# Nanobody design against the phenylalanine–tRNA ligase beta subunit

The target is the phenylalanine–tRNA ligase beta subunit from Euryarchaeota, possibly a single domain of it.

Target sequence: MDTQNNINILVAEKALELLKKALESTRFEGVWKKKEALQFSDLMKSDIMAIKFSYTEKENISEITSPLKDKIINLQSTLGENWSSTFLSNAKKENKTSTKMGIAKIIFAMNTLYSLDKRIKQDNKYGVDTIVGKILSVSKVSDSLLVCNVDIKRAITVLTNDMSIKNGDIVAVSILPPRELYGQVSEGMFCGIHGVLKIEGEVGNMAKIPIEGYKETVNMIQDFLKH

Starting nanobody, numbered sequentially along the chain: ELQLVESGGGLVQAGGSLTVSCAASGRTFSKLVLAWSRQAPGKERELVAGISRGGSADYADTVKGRFTISRDNAKNTLYLQMNSLKPEDTAMYYCAAYEPRERAEDPLKMYWGQGTQVTVSG

The predicted pose of the binder on its target:
């Protein structure tokens, strides 16, 4: 297998950079083991390089990725059992958005690194997960922008310019590096062709949609890899 | 239910060596990520060493080169060999186990033993 050019491995490599940056720069309130978290993230570089230049077969990918997956477990233990909710609840009002951004970056990066073997085995062509989601609530942020709370077996926030989205809609959500717009943190993007696709499926499962629905996902991942 | 029981702690002279052990039962040991942590009086618990399911080890800077973590999957036992012990290594040593999840954002279940006391005199 050409592991050096596999999209899932390339996205994981960039996700490790994002993880290190988010751990280093995010100002979380309270006591946490920042030095230990950064130390584990530093150790993952060699694991990523070993995977990238392994040229192993798909059947062997779980063995080669296991050290990386286990280091993510160790890193999470330095953050605490309920770290994301704890950090968010402790955040000062003026720092809520920057705290949400840091948390979202860490979650995206850890999931990318942790799920690397699964994405390779599933022949994921985009380097990210696209998940069936249910719209829980919609709020207007501007004349052309909605913020949506989405159930993907956890709650996430997604911004969209499709003003027709309403509560109860079933959609396909690509989970992406977070972006901040109008003080809101967007954790993904709805797949669509001429507006957001309305689909069928069990919430939390991988979505199956026409290839054309991935166009903006591909653009966002190419941009992520470029920087 | 996973149970972790530490043993092998005791009093040792500075510069000495000691091995602490952790016996696990109630789960498939080879599927666990394992670690040793310690807590000195008046201090927070700190990670000492971690070991992957495949045996890859990582160490805190304060113990690197002096301590060795290992696992014996046939005996369901985790070890910490401590050499060149210093008074500042005095602590309660805890065995920790983490059960891998499907997604990294799922809550991490952490399992702890009751601890074994290591006291370094001198």
């Amino acid at each position: 297998m050409d592991t050096q050019n596999n999209i899932n491995i390339l996205v994981a490599e960039k996700a490790l950079e994002l993880l290190k940056k988010a751990l280093e720069s995010t100002r979380f309130e309270g006591v946490w083991k920042k030095k230990e978290a950064l130390q584990f993230s530093d150790l993952m570089k060699s694991d990523i390089m070993a995977i990238k230049f392994s040229y192993t077969e798909k059947e062997n990918i779980s063995e080669i990725t296991s050290p990386l997956k286990d280091k993510i477990i160790n890193l999470q233990s330095t953050l605490g059992e309920n770290w994301s909710s704890t950090f968010l609840s402790n955040a000062k009002k003026e720092n809520k958005t920057s705290t949400k951004m840091g948390i979202a970056k860490i979650i995206f990066a850890m999931n990318t690194l942790y799920s690397l073997d699964k994405r390779i085995k599933q022949d994921n062509k985009y380097g990210v997960d696209t998940i069936v989601g249910k719209i829980l609530s919609v709020s207007k942020v501007s004349d052309s922008l909605l913020v949506c709370n989405v159930d993907i077996k956890r709650a996430i926030t997604v911004l969209t310019n499709d003003m027709s989205i309403k509560n109860g809609d079933i959609v396909a959500v690509s989970i992406l590096p977070p972006r901040e717009l109008y003080g809101q943190v967007s954790e993904g993007m709805f797949c669509g062709i001429h507006g957001v696709l309305k689909i069928e499926g069990e919430v939390g499962n991988m979505a199956k949609i026409p290839i054309e629905g991935y166009k903006e996902t591909v653009n966002m991942i190419q941009d992520f890899l470029k920087h | 239910e996973l149970q972790l029981v530490e043993s092998g702690g005791g009093l040792v002279q500075a510069g000495g060596s000691l091995t602490v052990s952790c016996a696990a039962s109630g789960r498939t040991f080879s599927k666990l990520v394992l670690a040793w942590s310690r807590q000195a009086p008046g201090k927070e618990r700190e990670l000492v060493a971690g070991i992957s399911r495949g045996g890859s080890a990582d160490y805190a800077d304060t113990v690197k080169g002096r301590f060795t973590i290992s696992r014996d999957n046939a005996k369901n036992t985790l070890y910490l060999q401590m050499n060149s012990l210093k008074p500042e290594d005095t602590a309660m040593y805890y065995c920790a186990a983490y059960e891998p999840r499907e997604r990294a954002e799922d809550p991490l279940k952490m399992y702890w033993g009751q601890g074994t006391q290591v006291t370094v005199s001198g």

All structures and effects on binding here are computed predictions, plausible but unmeasured.

## Glu105 to Gly

Binder Glu105, in CDR3, hydrogen-bonds to target Asn111 and forms a salt bridge with target Arg154. For the Gly105 mutant, we'd expect binding to be far weaker than the starting design's.

No reliable complex emerges, and the starting design remains the parent sequence. Glycine probably fails because it has no carboxylate to offer these polar partners.

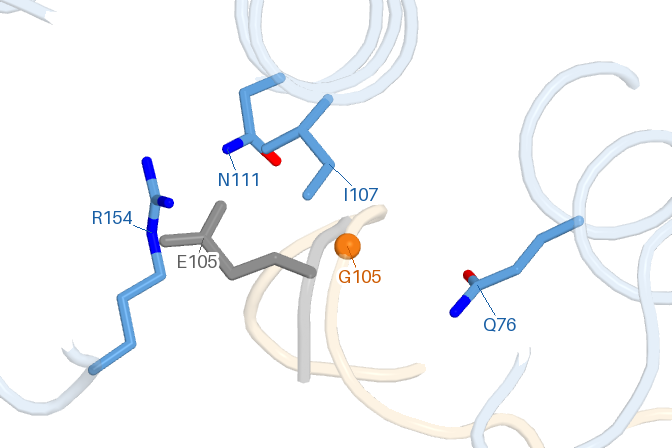
Glu105 to Gly, with the old side chain in gray, the new residue in orange, and target Gln76, Ile107, Asn111 and Arg154 in blue. Dashes in these pictures mark polar contacts in a single prediction; the description keeps to bonds found in a majority of the models.

## Arg53 to Lys

In CDR2, Arg53 meets target Asp70 through a salt bridge and a backbone hydrogen bond. With lysine here, the binder is expected to bind much less tightly.

Its placement becomes uncertain, and the substitution is dropped. Lysine keeps the positive charge, so arginine's reach or its broad guanidinium group may be what matters.

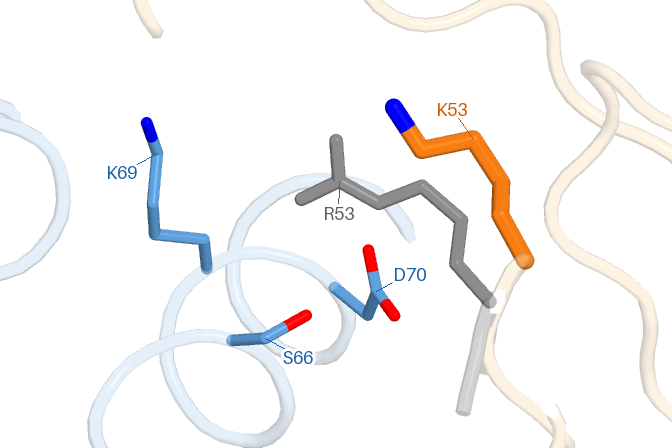
Arg53 to Lys, beside target Ser66, Lys69 and Asp70.

## Pro100 to Glu

Pro100 of CDR3 rests against target Ile73. Where glutamate replaces it, the binder's predicted affinity slips.

The mutant has no dependable binding geometry, and proline stays. Glutamate puts a charge beside a hydrophobic residue and frees a constrained backbone, either of which could be costly.

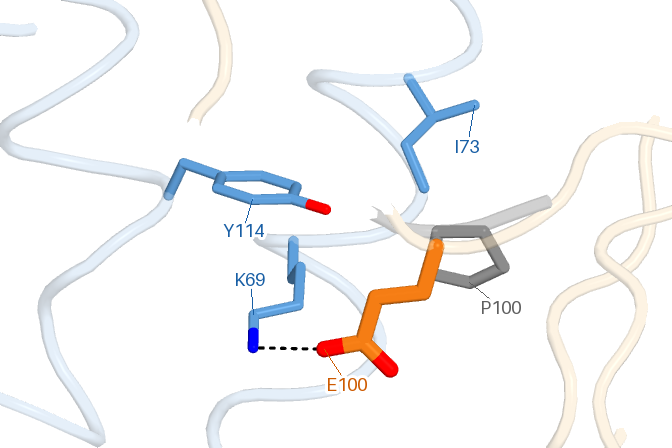
Pro100 to Glu, with target Lys69, Ile73 and Tyr114.

## Arg103 to Tyr

Arg103, in CDR3, lies near target Arg154, another positive charge. When tyrosine is modeled in its place, the complex is strongly destabilized.

The mutant cannot be placed with confidence, so arginine is kept. Removing a repulsion would ordinarily help, and the contacts do not explain the loss.

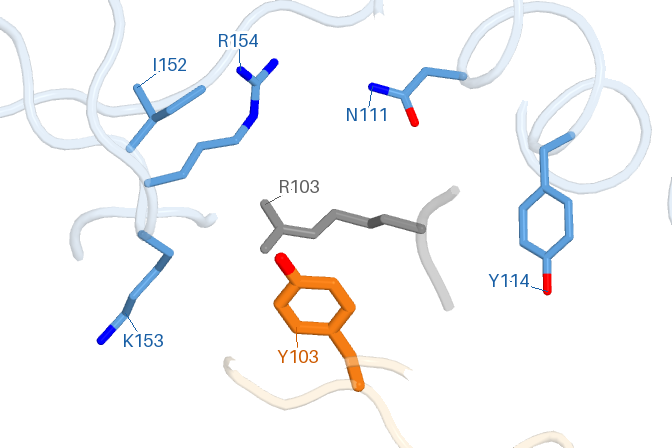
Arg103 to Tyr, laid onto the parent's pose, near target Asn111, Tyr114 and Arg154.

## Asp106 to Glu

Asp106 in CDR3 only grazes target Gln76. For the Glu106 mutant, we'd expect stronger binding than the parent sequence's.

Residue 106 now makes a backbone hydrogen bond to Gln76. The charge is unchanged, so the extra methylene may help by letting the loop settle against the target helix. This mutant becomes the parent sequence.

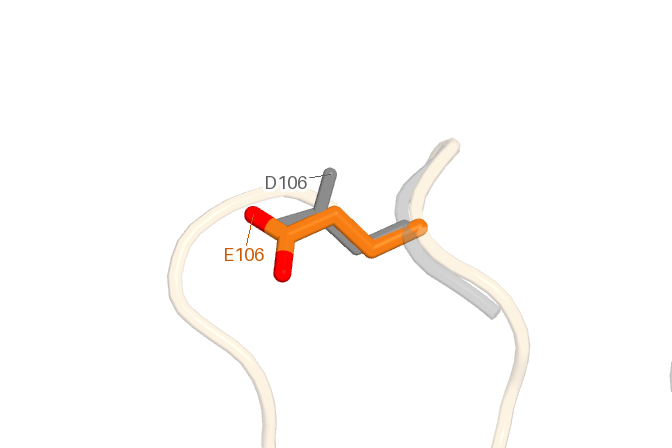
Asp106 to Glu, with no target residue close enough to be drawn.

## Val33 to Met

Val33 of CDR1 sits against target Asp70 and Ile73. With methionine here, the binder is expected to bind far less tightly.

No convincing arrangement with the target is found, and valine stays. The longer side chain probably lacks room against the helix.

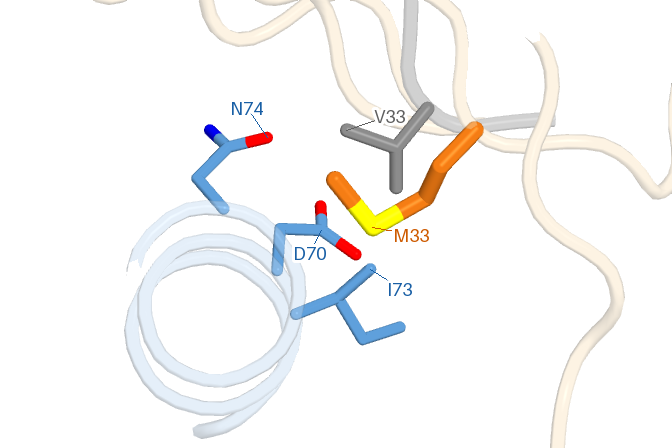
Val33 to Met, facing target Asp70, Ile73 and Asn74.

## Glu105 to Met

In the current parent sequence, CDR3 Glu105 still bonds to target Asn111 and pairs with target Arg154. Where methionine takes its place, computed affinity falls steeply.

The binding mode is unresolved, and the substitution is rejected. Methionine has similar reach but no charge, which suggests, as glycine does, that the carboxylate is important.

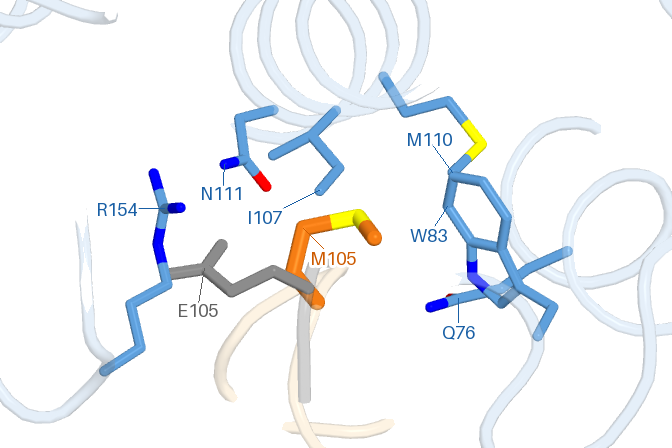
Glu105 to Met, among target residues including Ile107, Met110, Asn111 and Arg154.

## Arg103 to Leu

CDR3 Arg103 now makes only glancing contact with target Asn111 and Tyr114. When leucine is modeled here, the complex is greatly destabilized.

There is no trustworthy pose, and arginine remains. Both leucine and tyrosine are uncharged and more hydrophobic, so arginine may support the loop's shape or solvation in a way its sparse contacts do not reveal.

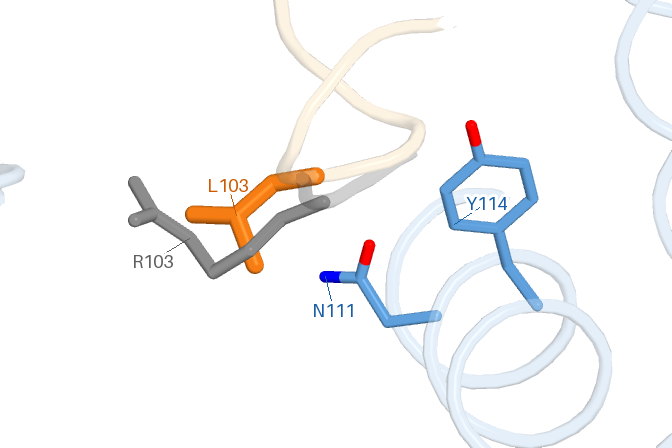
Arg103 to Leu, next to target Asn111 and Tyr114.

## Tyr98 to Phe

Tyr98, near the start of CDR3, lies against target Ile73 and Ser77. For the Phe98 mutant, we'd expect weaker binding than the parent sequence's.

The ring, now without its hydroxyl, touches the same residues, and framework Glu44 gains a salt bridge to target Lys33. These contacts do not account for the decline. The substitution is not kept.

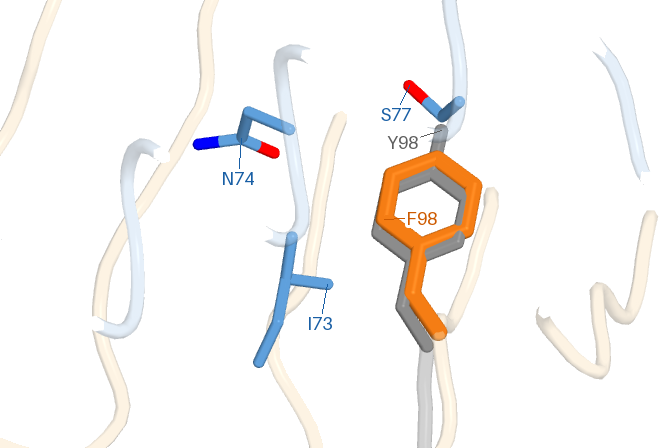
Tyr98 to Phe, with target Ile73, Asn74 and Ser77.

## Glu105 to Phe

This substitution puts an aromatic ring where CDR3 Glu105 engages target Asn111 and Arg154. With Phe105, the binder is expected to bind much less tightly.

The prediction settles on no clear complex, and glutamate stays. Small, flexible and aromatic replacements all fare badly, pointing to the lost salt bridge and side-chain hydrogen bond as the shared cause.

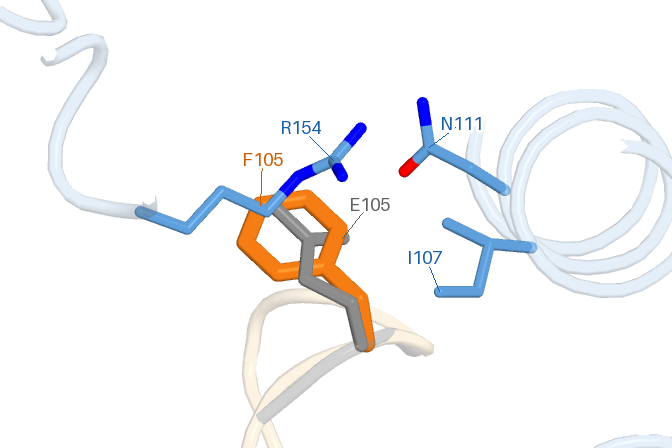
Glu105 to Phe, beside target Ile107, Asn111 and Arg154.

## Tyr98 to Ala

Alanine removes the CDR3 ring that contacts target Ile73 and Ser77. Where this substitution is made, predicted affinity climbs.

Ala98 just brushes Ile73, and the framework contacts shift. Binder Glu46 now leans on target Lys35. Binder Arg45 trades its backbone hydrogen bond to target Lys33 for packing, despite their like charges, and binder Leu47 loses its backbone hydrogen bond to target Glu36.

Since phenylalanine does not help, removing the ring's bulk may be what lets the nanobody seat itself better. Ala98 joins Glu106 in the parent sequence.

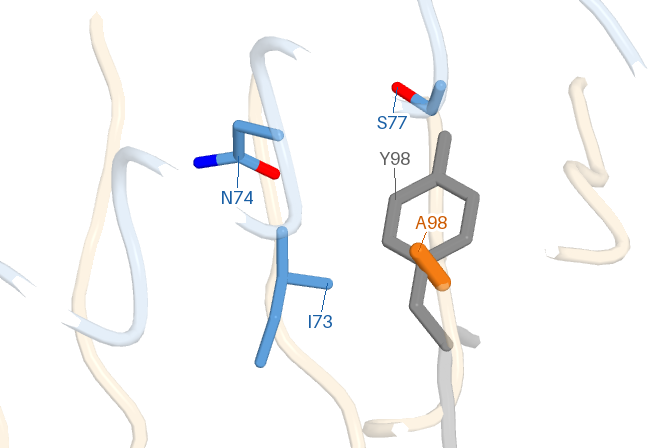
Tyr98 to Ala, with target Ile73, Asn74 and Ser77.

## Pro100 to Thr

Pro100 in CDR3 still contacts target Ile73. When threonine is modeled here, the complex is severely destabilized.

Thr100 also touches Ile73, so a lost contact is not the explanation. Together with the glutamate mutant, this suggests that proline's ring holds CDR3 in a useful shape. Proline is retained.

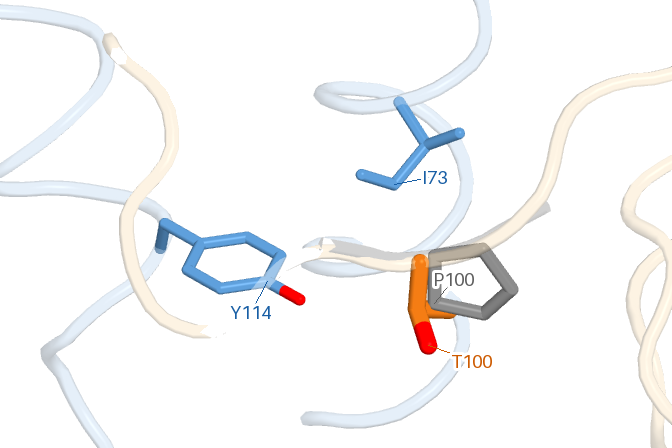
Pro100 to Thr, near target Ile73 and Tyr114.

## Asp58 to Ser

Asp58 of CDR2 touches target Leu43 and, in this parent sequence, forms a salt bridge with target Lys71. For the Ser58 mutant, we'd expect far weaker binding.

The binder's position becomes unreliable, and aspartate stays. Serine is shorter and neutral, so losing the charge pair is the likely cause.

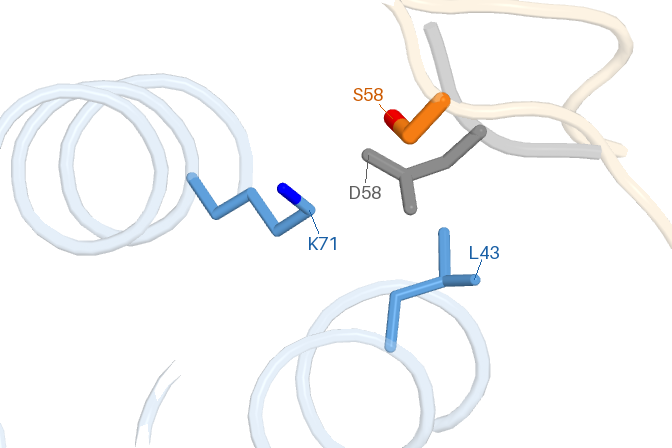
Asp58 to Ser, facing target Leu43 and Lys71.

## Leu34 to Val

Leu34, in CDR1, has only marginal contact with target Asn74. With valine here, the binder is expected to bind more tightly.

Val34 is just as peripheral, so the contacts offer no explanation. This position usually points into the nanobody core, where a smaller, beta-branched residue might adjust how neighboring Val33 is presented. Val34 is carried into the parent sequence.

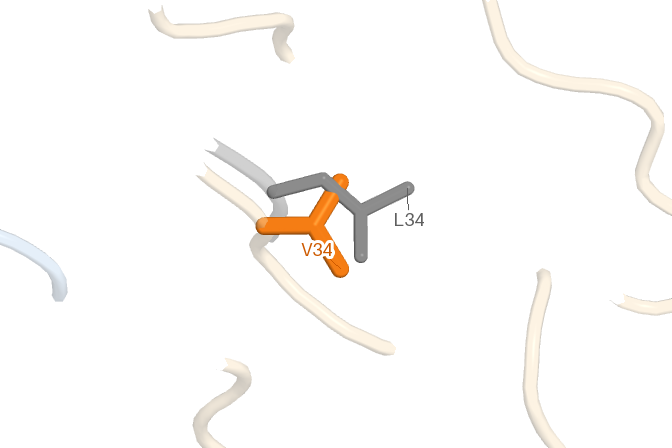
Leu34 to Val, with no target residue near enough to be shown.

## Ser52 to Lys

Ser52 of CDR2 is tucked against target Asp70. Where lysine is introduced, predicted affinity drops sharply.

No well-defined complex results, and serine is kept. Although a positive charge might complement Asp70, the site is probably too tight for such a long side chain.

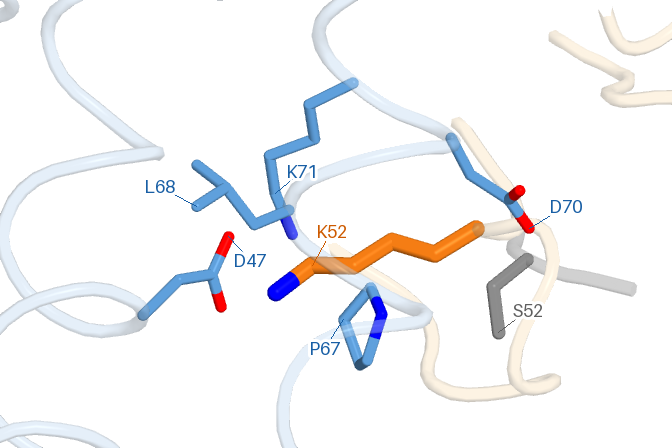
Ser52 to Lys, laid onto the parent's pose, near target Asp47, Pro67, Asp70 and Lys71.

## Val33 to Arg

This substitution places a long, positive side chain where CDR1 Val33 meets target Asp70 and Ile73. When it is modeled, the complex is heavily destabilized.

The mutant has no credible placement and is set aside. As with methionine, crowding seems likely, and any attraction to Asp70 appears insufficient to offset it.

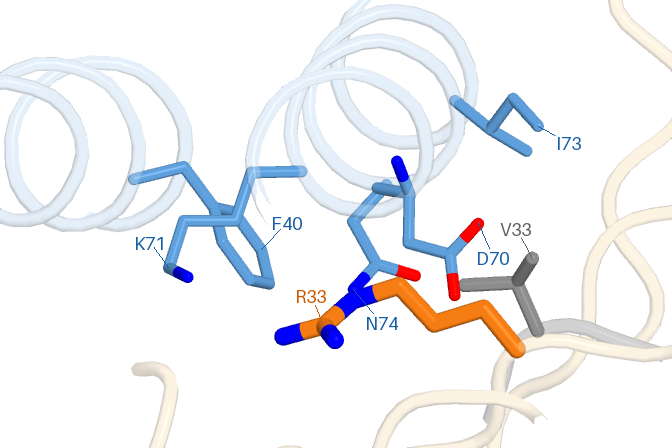
Val33 to Arg, laid onto the parent's pose, near target Phe40, Asp70, Ile73 and Asn74.

## Glu106 to Tyr

Glu106 in CDR3 makes a backbone hydrogen bond to target Gln76. For the Tyr106 mutant, we'd expect weaker binding than the parent sequence's.

That bond survives, and binder Arg53 and Ser56 gain packing against target Asp70 and Pro67, respectively. Binder Arg103 is no longer close to target Arg154, but binder Ala104 loses its backbone hydrogen bond to target Asn111. Residue 106 may therefore act through loop geometry, with glutamate suiting it better than aspartate or tyrosine. Glutamate stays.

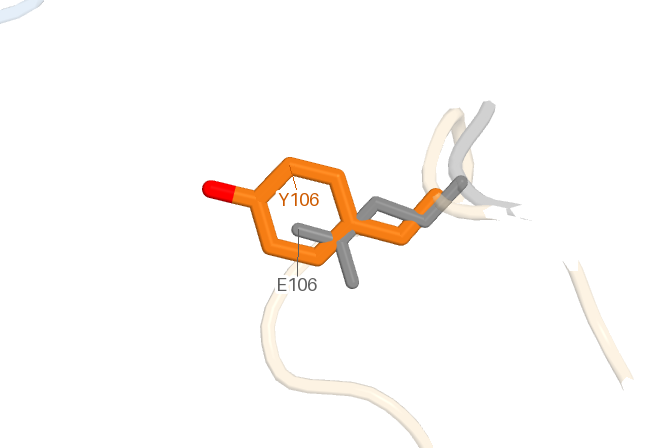
Glu106 to Tyr, with no target residue close enough to appear.

## The final design and what the target favors

The best design combines Leu34 to Val, Tyr98 to Ala and Asp106 to Glu. It is predicted to bind far better than the starting nanobody, with a confidently modeled interface.

Final sequence: ELQLVESGGGLVQAGGSLTVSCAASGRTFSKLVVAWSRQAPGKERELVAGISRGGSADYADTVKGRFTISRDNAKNTLYLQMNSLKPEDTAMYYCAAAEPRERAEEPLKMYWGQGTQVTVSG

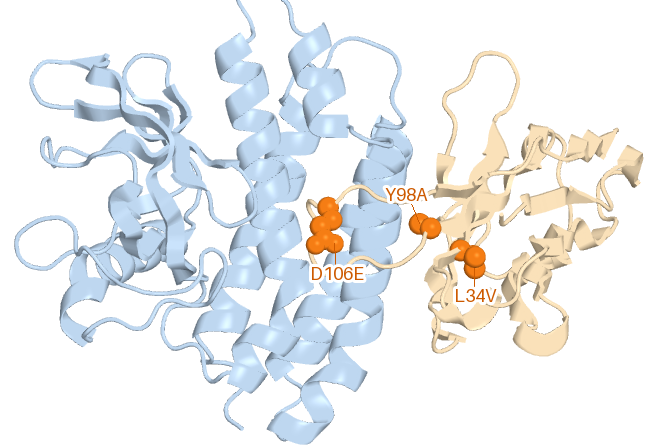
The whole final complex, with the target in pale blue, the binder in pale orange, and the side chains of Val34, Ala98 and Glu106 as orange spheres.

On this mostly helical site, the predictions favor specific charge pairs: binder Glu105 with target Arg154, binder Arg53 with target Asp70, and binder Asp58 with target Lys71. They also favor compact binder residues at 33 and 52 beside Asp70, proline at 100, and arginine at 103 despite the nearby positive charge.

Other contacts are untested by substitution. Binder Ala104 nestles against target Met110, Asn111 and Tyr114, while binder Leu108 and Met110 cover the target surface from Ile73 to Glu81. Framework residues 44 to 47 meet the target between Lys33 and Phe40.

The predicted gains come from side chains that end up making little direct contact: valine at 34, alanine at 98 and glutamate at 106. The predictions argue against neutral residues at 58 or 105, lysine at 53, long side chains at 33 or 52, replacing Pro100, hydrophobic residues at 103, and aromatic rings at 98 or 106.